# Mutational analysis of a computed minibinder against a DUF4286 family protein

The surface covered by the binder combined two target helices, the exposed residues of neighboring strands, and short loops at the edge. The target was a DUF4286 family protein from *Sodaliphilus pleomorphus*; the sequence may be one domain of it. The binder was a 77-residue, three-helix minibinder.

Target sequence: MIVFNTTFHVGEAHCQEFLAWLREEYVPRATAHGVLIHPRLHRIMGHRGADADGGVSYALQLEVASLGQLQRWNLAVGKDLMARMASRFGSRVVAFSTMMEKLEL

Starting binder sequence: SDDDDDDLSEEEIQEIIMDQFLAQVKALKGEDPDEVLKKFKFPIEIFAKHFSNINDDTDPDVIVEILMEKIKEILKS

The predicted pose of the binder on its target:
């Protein structure tokens, strides 16, 4: 399993609006076809940029079985979600994604 | 290891990440470039540290600079 991690950096005054949008639009659309599953949301604590510009960062993690499935998901859904986020929030919200392999303990 | 599997997987990861990044930045045309750059700094630093620790020990500051310049170019055009 691959963990698709997206770090959002959000203007402090816009966190409630962003989290509502994330829960009501981003996550339902991202998981609609069962390709990306198991959404997990965390607020990143103690990062260097939080107090400097008043922003708050969140990590949203989703699981996917393969890079090929993630590529097809990105072409069909993921790029559009980033464009929709940018159109809705402008510079108040930005994001960048990373990938991790899920390991067993 | 065969050159196709490992190289292709890294290329696929980079393509997905860059596709999302570019789609986002293109939609931010018209926003204040200084505000966009300020907001991206932390997410890009997280990515750069993660990338440099996992792949080839590339200097994370170089990765940040490249991506920040790319944002400037897109917003300027």
């Amino acid at each position: 399993m691959i963990v698709f991690n997206t770090t959002f950096h959000v203007g402090e005054a816009h966190c409630q609006e962003f989290l509502a949008w994330l829960r009501e639009e981003y996550v339902p659309r991202a998981t609609a076809h069962g390709v990306l599953i198991h959404p997990r949301l965390h607020r990143i604590m103690g990062h260097r940029g939080a107090d400097a510009d008043g922003g708050v960062s969140y990590a949203l993690q989703l699981e996917v079985a393969s890079l090929g499935q993630l590529q097809r998901w990105n072409l069909a859904v993921g790029k559009d979600l980033m464009a929709r986020m940018a159109s809705r929030f402008g510079s108040r919200v930005v994001a960048f994604s990373t990938m991790m392999e899920k390991l067993e303990l | 290891s065969d050159d196709d599997d490992d190289d292709l997987s890294e290329e696929e990861i980079q393509e997905i990440i860059m596709d999302q990044f570019l789609a986002q930045v293109k939609a931010l045309k018209g926003e204040d470039p200084d505000e966009v750059l300020k907001k991206f700094k932390f997410p890009i630093e997280i990515f750069a540290k993660h990338f440099s620790n996992i792949n080839d020990d590339t200097d994370p500051d170089v990765i940040v600079e490249i991506l920040m310049e790319k944002i400037k170019e897109i917003l300027k055009s």

All structures and outcomes here were computed, not measured: a structure prediction model supplied the expected effects, and real binding may differ.

In the starting design, helix 1 carried most of the interface. Ile13, Ile16 and Ile17 formed a nonpolar face against the target's Leu67, Leu70, Phe96 and Met99. Asp19 paired with the target's Lys79, while Gln20 and Gln24 hydrogen-bonded to the target. Leu28 sat against the target's Ala86 and Gly90. Helix 2 added contacts around the target's Val94 and Phe96. This design was the first current lead.

## 1. Ser9 to Gly, Ala23 to Asn, Phe47 to Tyr

This mutant ranked worse than the current lead, which was kept. On helix 1, Gly9 touched the target's Leu67 as marginally as Ser9 had, but Asn23 lost most of Ala23's contact with the target's Lys79. On helix 2, Tyr47 kept the target's Phe96 and added Thr98. Ala27 also lost its contact with the target's Ala83. The weaker helix 1 contacts may have outweighed the gain at Tyr47, though the mutations were not separated.

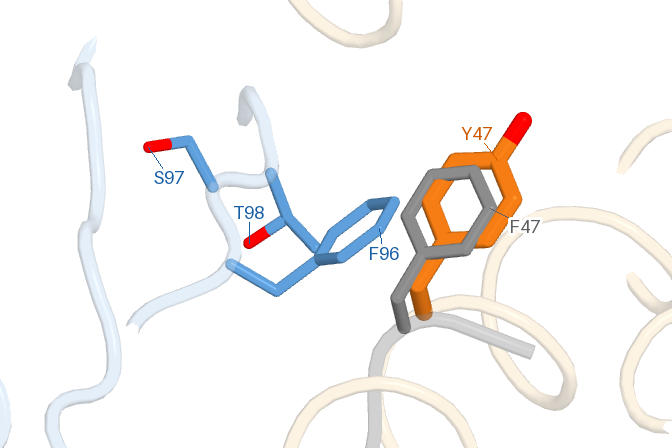
Phe47 to Tyr, with the old side chain in gray, the new one in orange and the target's Phe96, Ser97 and Thr98 in blue. Dashes in these pictures mark polar contacts in a single prediction; the text follows the consensus of the predictions, so the two can differ.

## 2. Glu12 to Asp, Asp19 to Phe

The calculation strongly disfavored this pair, and the current lead stayed. Both positions lie on helix 1. Asp12 lost Glu12's slight contacts with the target's Leu67 and Gln71. Asp19 had formed a salt bridge with the target's Lys79; Phe19 lost it and only grazed the target's Asn74. A large nonpolar ring probably suited this polar spot poorly, but Asp12 may have contributed.

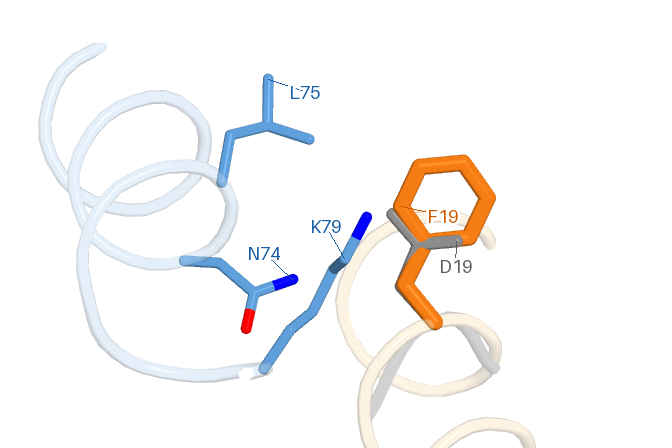
Asp19 to Phe, shown with the target's Asn74, Leu75 and Lys79.

## 3. Asp19 to Thr, Leu67 to Asp

Predicted affinity was about the same, so neither mutation was carried forward. Thr19 gave up the salt bridge but still contacted the target's Lys79. On helix 3, Asp67 lost Leu67's contact with the target's Phe96. Elsewhere, Phe42 gained contacts with the target's His9 and Asp53. The small, polar threonine may have remained compatible with the lysine, and the new contacts may have offset the losses.

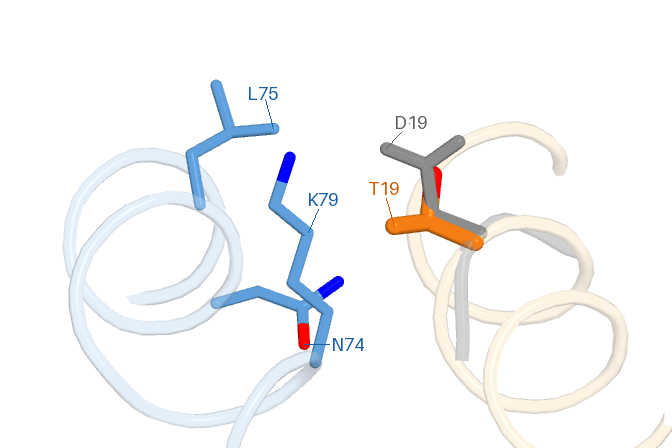
Asp19 to Thr, shown with the target's Asn74, Leu75 and Lys79.

## 4. Asp19 to Tyr, Leu28 to Val

This mutant ranked far worse, and the current lead was unchanged. Before mutation, Asp19 paired with the target's Lys79, and Leu28, lower on helix 1, filled a site beside the target's Ala86 and Gly90. The model did not settle on a reliable placement for either new residue, so their contacts cannot be described. Valine's smaller side chain may have filled the Leu28 site less well, but Tyr19 could equally account for the drop.

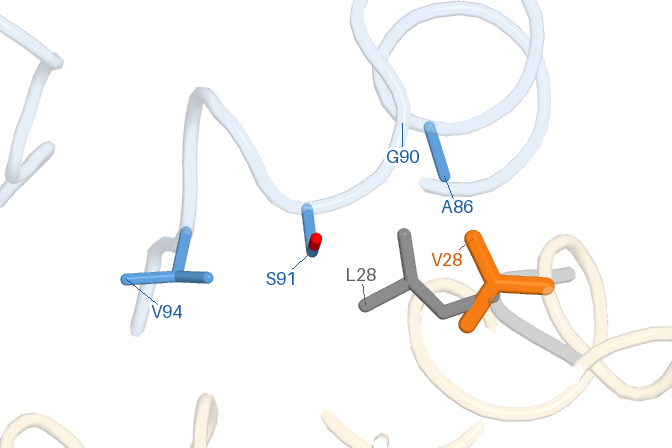
Leu28 to Val, shown with the target's Ala86, Gly90, Ser91 and Val94.

## 5. Gln20 to Asn, Phe40 to Tyr, His50 to Phe

The modelled interaction was about as strong as before, and the current lead was retained. On helix 1, Asn20 kept hydrogen bonds to the target's Asn74 and Ser97 and contact with Met82, but lost Phe4 and the hydrogen bond to the backbone of Gly78. On helix 2, Tyr40 still met the target's Val94, and Phe50 still met Thr98. Asparagine is shorter than glutamine but has the same amide group, which may explain the partial retention.

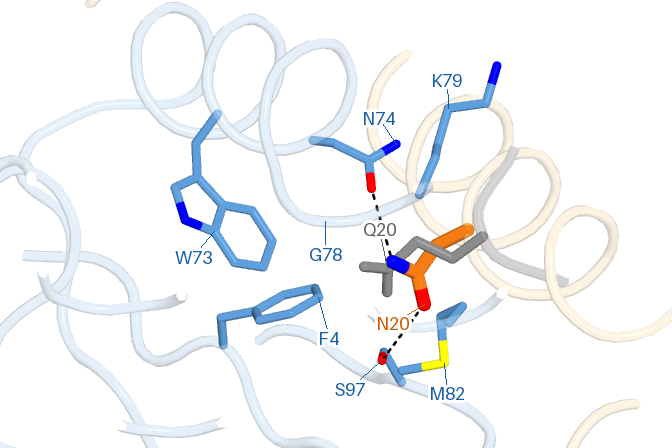
Gln20 to Asn, shown with the target's Phe4, Trp73, Asn74, Gly78, Lys79, Met82 and Ser97.

## 6. Glu12 to Ile, Lys39 to Ala

This mutant ranked better, and both mutations entered the new current lead. On helix 1, Ile12 turned Glu12's slight contact with the target's Gln71 into a firm one. On helix 2, Ala39 kept Lys39's contact with the target's Ser91 but gave up Arg92 and Val94. Removing a positive charge from beside the target's arginine may have helped; the separate effect of Ile12 is unknown.

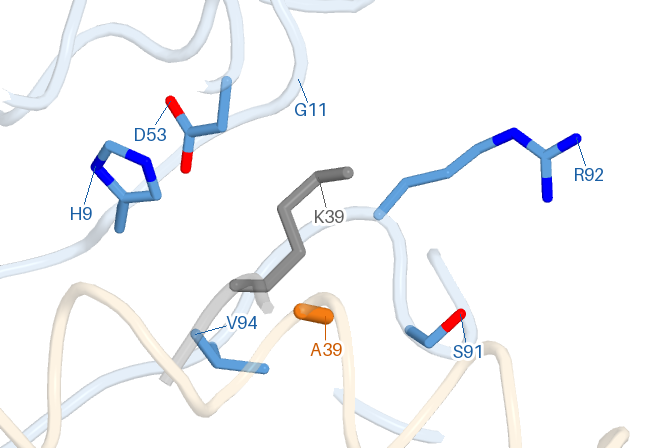
Lys39 to Ala, shown with the target's His9, Gly11, Asp53, Ser91, Arg92 and Val94.

## 7. Ser9 to Arg, Gln24 to Gly, Val36 to Leu, Ile44 to Val

Predicted affinity was far lower, leaving the current lead in place. On helix 1, Gln24 had contacted the target's Met85 and Val94 and hydrogen-bonded to the backbone of Ala95; Gly24 kept only traces of contact. On helix 2, Val44 lost Ile44's contact with the target's Phe96. Arg9 and Leu36 gained contacts with the target's Leu67 and Ser91, respectively. Glycine has no side chain to replace glutamine's interactions, a likely but unisolated cause.

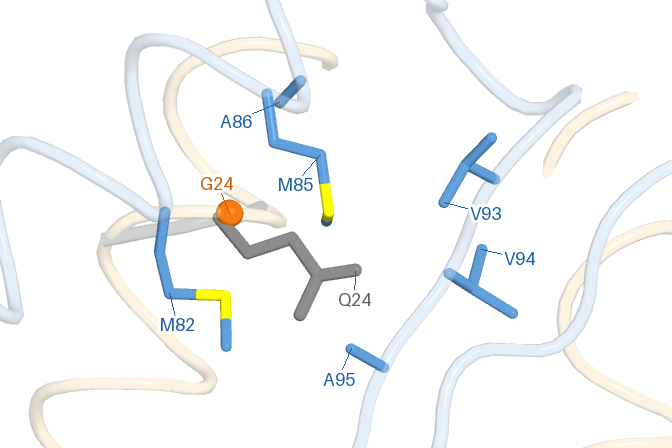
Gln24 to Gly, shown with the target's Met82, Met85, Ala86, Val93, Val94 and Ala95.

## 8. Asp19 to Glu, Phe47 to Arg

The calculation placed this mutant level with the current lead, and neither mutation was kept. Glu19 stayed against the target's Lys79 and gained a hydrogen bond to Asn74. On helix 2, Arg47 retained Phe47's contact with the target's Phe96. Keeping the acidic group near a lysine was a conservative change, consistent with the small effect.

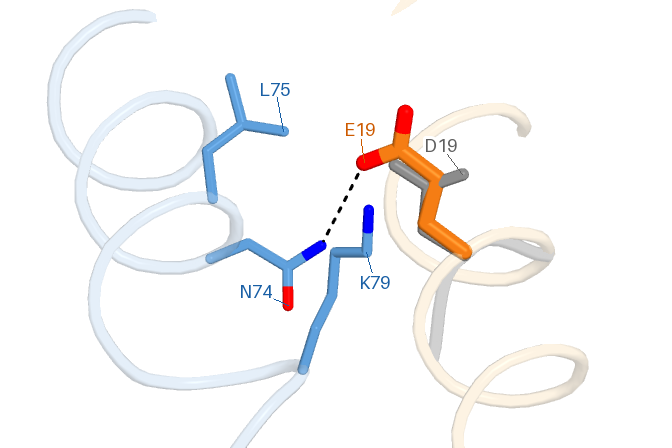
Asp19 to Glu, shown with the target's Asn74, Leu75 and Lys79.

## 9. Asp19 to Ser, Ile46 to Lys, Phe47 to Leu, Phe51 to Leu

This mutant was favored by the calculation, and all four mutations joined the current lead. On helix 1, Ser19 kept contact with the target's Lys79 and added a hydrogen bond to Asn74. On helix 2, Lys46 gained contact with the target's Phe96, which Leu47 also kept. Residue 51 had no steady target contact before or after. Serine's small polar side chain may have suited its site, but the gain belongs to the set.

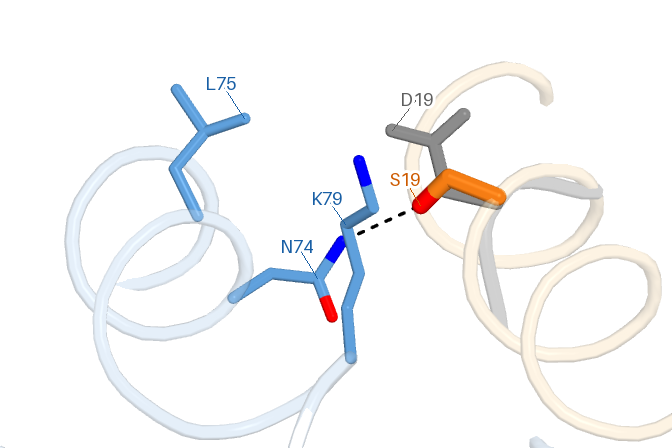
Asp19 to Ser, shown with the target's Asn74, Leu75 and Lys79.

## 10. Glu15 to Lys, Ala23 to Pro, Ala27 to Leu, Leu28 to Gln

The modelled interaction became far weaker, and the current lead stood. All four positions lie on helix 1. Lys15 lost a slight contact with the target's Gln71, and Leu27 lost Ala27's contact with Ala83. Pro23 exchanged the target's Lys79 for Met82 and Ala83. Gln28 hydrogen-bonded to the backbone of the target's Ala86 and Ser87 and still met Gly90. Proline commonly disrupts helices, which may have outweighed these new bonds.

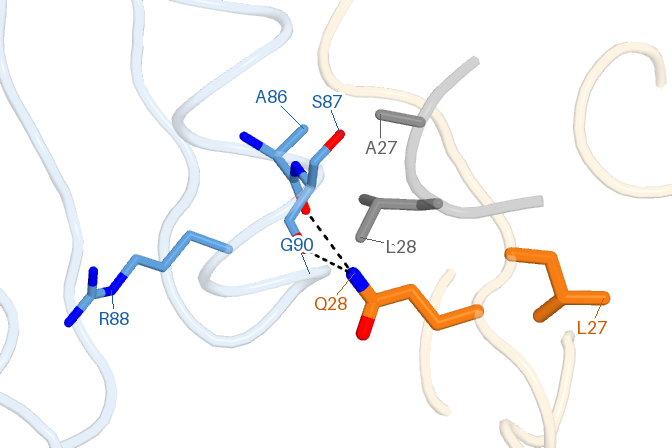
Leu28 to Gln and Ala27 to Leu, with the old binder laid onto the new pose, shown with the target's Ala86, Ser87, Arg88 and Gly90.

## 11. Glu31 to Ile, Pro43 to Asn

Ranking was essentially unchanged, and neither mutation was adopted. In the loop after helix 1, Ile31 met the target's Gly90, as Glu31 had. On helix 2, Asn43 kept Pro43's contact with the target's Phe96. The preserved contacts fit the flat result.

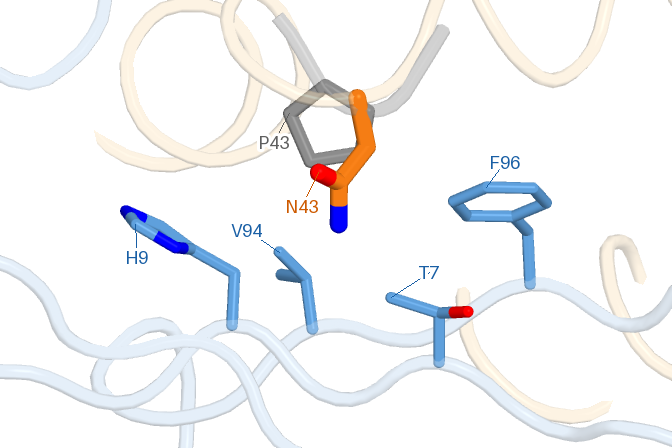
Pro43 to Asn, shown with the target's Thr7, His9, Val94 and Phe96.

## 12. Gln20 to Phe, Gln24 to Arg, Val36 to Ile, His50 to Glu

This mutant ranked far worse, so the current lead remained. Gln20 and Gln24 had supplied helix 1's hydrogen bonds to the target's Asn74, Ser97 and the backbones of Gly78 and Ala95. On helix 2, Val36 had grazed the target's Ser91 and His50 had contacted Thr98. No new placement was reliable enough to interpret. Phenylalanine cannot form the side-chain hydrogen bonds of glutamine, a possible factor among four changes.

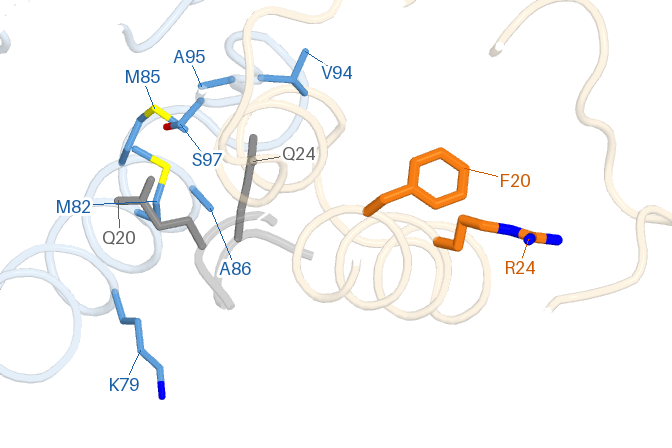
Gln20 to Phe and Gln24 to Arg, with the variant laid onto the earlier design's pose, shown with the target's Lys79, Met82, Met85, Ala86, Val94, Ala95 and Ser97.

## 13. Ile17 to Val, Lys38 to Trp, Ala39 to Ile, Lys46 to Tyr

Predicted affinity fell sharply, and the current lead was kept. On helix 1, Val17 still contacted the target's Met99. On helix 2, Ile39 kept the target's Ser91 and Val94, Tyr46 kept Phe96, and residue 38 had no steady target contact before or after. Ile16 lost Met99 and Glu31 lost Gly90, but these modest shifts do not clearly explain so large a drop.

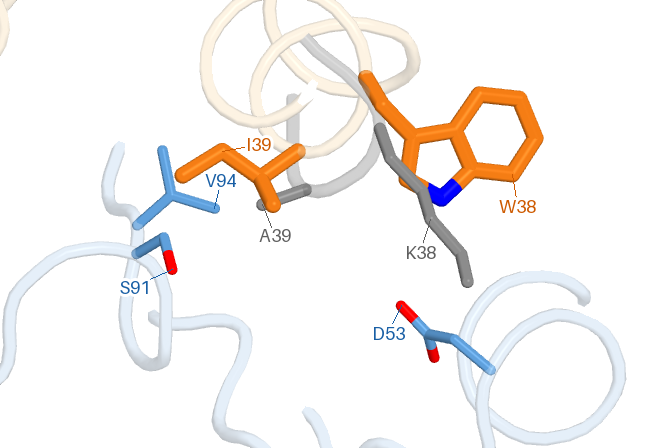
Ala39 to Ile and Lys38 to Trp, shown with the target's Asp53, Ser91 and Val94.

## 14. Ala23 to Tyr, Leu28 to Thr, Glu31 to Met

This mutant was strongly disfavored, and the current lead did not change. On helix 1, Tyr23 still contacted the target's Lys79, but Ser19 lost that lysine and Ala27 lost Ala83. Thr28 lost Leu28's contacts with the target's Ala86 and Gly90. In the loop, Met31 kept Gly90. Threonine is smaller and more polar than leucine, which may have left the nonpolar site poorly filled.

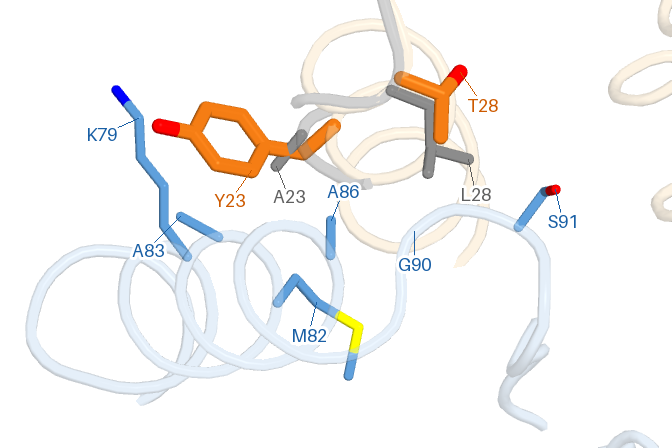
Ala23 to Tyr and Leu28 to Thr, shown with the target's Lys79, Met82, Ala83, Ala86, Gly90 and Ser91.

## 15. Ile16 to Val, Gln20 to Tyr, Ala23 to Glu, Glu31 to Asp

The calculation found little difference, and none of the four mutations was retained. On helix 1, Val16 preserved all of Ile16's contacts. Tyr20 exchanged Gln20's hydrogen bonds for new ones to the target's Thr6 and Tyr26, while touching more residues, including Trp73. Glu23 formed a salt bridge with the target's Lys79. In the loop, Asp31 lost the target's Gly90. Tyrosine can both pack and hydrogen-bond, which may have helped offset the losses.

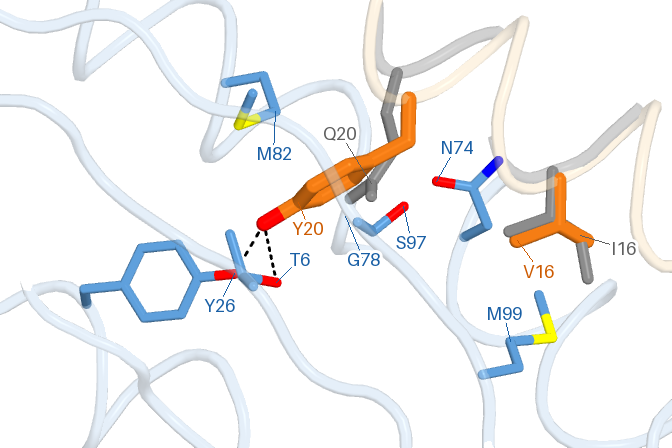
Gln20 to Tyr and Ile16 to Val, shown with the target's Thr6, Tyr26, Asn74, Gly78, Met82, Ser97 and Met99.

## 16. Asp2 to Leu, Glu15 to Gln, Glu45 to Lys

This mutant ranked better, and its three mutations were carried into the current lead. On helix 1, Gln15 formed a hydrogen bond to the target's Gln71, where Glu15 had made only slight contact. Residue 2, in the leading loop, and residue 45, on helix 2, had no steady target contact before or after. The new amide pairing may have contributed, but the other two changes cannot be excluded.

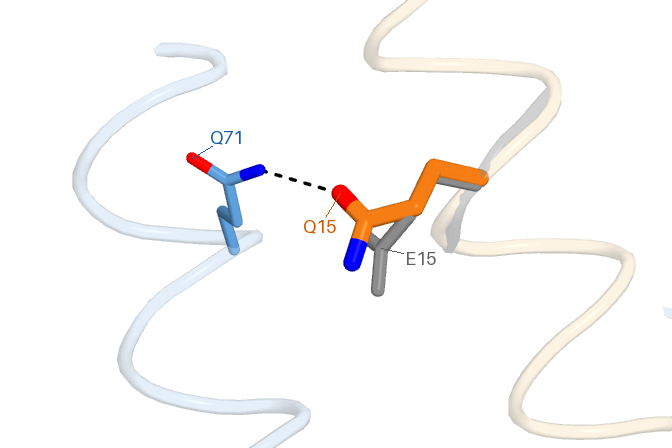
Glu15 to Gln, shown with the target's Gln71.

## 17. Ile17 to Gln, Phe42 to Val

This mutant ranked worse, and the current lead was retained. On helix 1, Gln17 kept the target's Met99 and gained a hydrogen bond to the backbone of Ser97. On helix 2, Phe42 had grazed the target's Asp51 and Asp53; Val42 only grazed His9. Gln20 lost its hydrogen bond to the backbone of the target's Gly78. Placing a polar side chain on helix 1's nonpolar face may have cost more than its new bond returned.

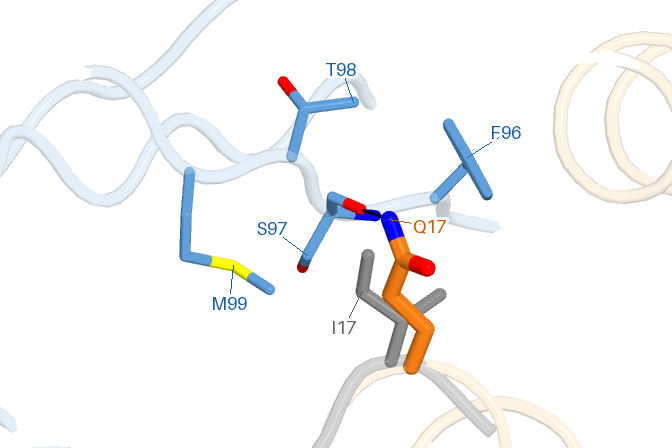
Ile17 to Gln, shown with the target's Phe96, Ser97, Thr98 and Met99.

## Final design

The overall best was the lead established by mutant 16. It combined the mutations of mutants 6, 9 and 16 and ranked far better than the starting design.

Final binder sequence: SLDDDDDLSEEIIQQIIMSQFLAQVKALKGEDPDEVLKAFKFPIKKLAKHLSNINDDTDPDVIVEILMEKIKEILKS

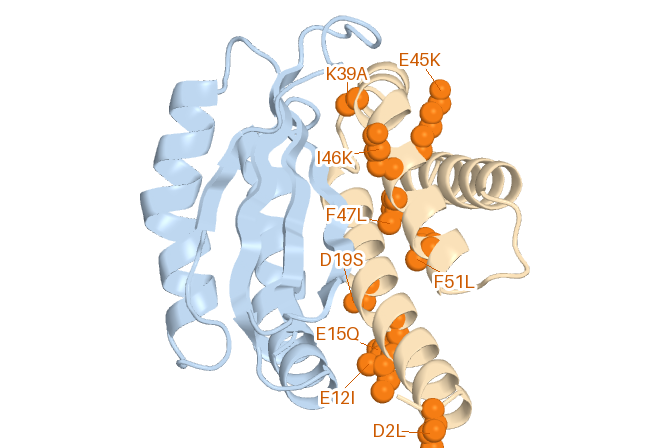
The whole final complex, with the target in pale blue, the binder in pale orange and the side chains that differ from the start as orange spheres.

## What this target wants from a binder

The predictions favored a helix 1 with a nonpolar face at positions 13, 16 and 17 against the target's Leu67, Leu70 and Met99. Valine was tolerated at 16; both changes at 17 occurred in poorer mutants. Beside this face, Ile12 and Gln15 suited the target's Gln71 in the favored combinations.

At position 19, near the target's Lys79 and Asn74, small or acidic polar side chains were compatible, whereas both aromatic replacements came in far weaker mutants. Position 20 favored a side chain able to hydrogen-bond: asparagine and tyrosine held rank, while phenylalanine appeared in a poor combination. Gln24 was best kept, since glycine and arginine both accompanied large losses.

Leucine at 28 was the safest choice beside the target's Ala86 and Gly90; valine, glutamine and threonine all appeared in far weaker mutants. Position 23 accepted glutamate near Lys79, but asparagine, proline and tyrosine came with losses.

On helix 2, the predictions favored alanine at 39, and lysine at 46 with leucine at 47 against the target's Phe96. Most of these lessons come from combined mutations, so they are guides to the next design, not proven single-residue effects.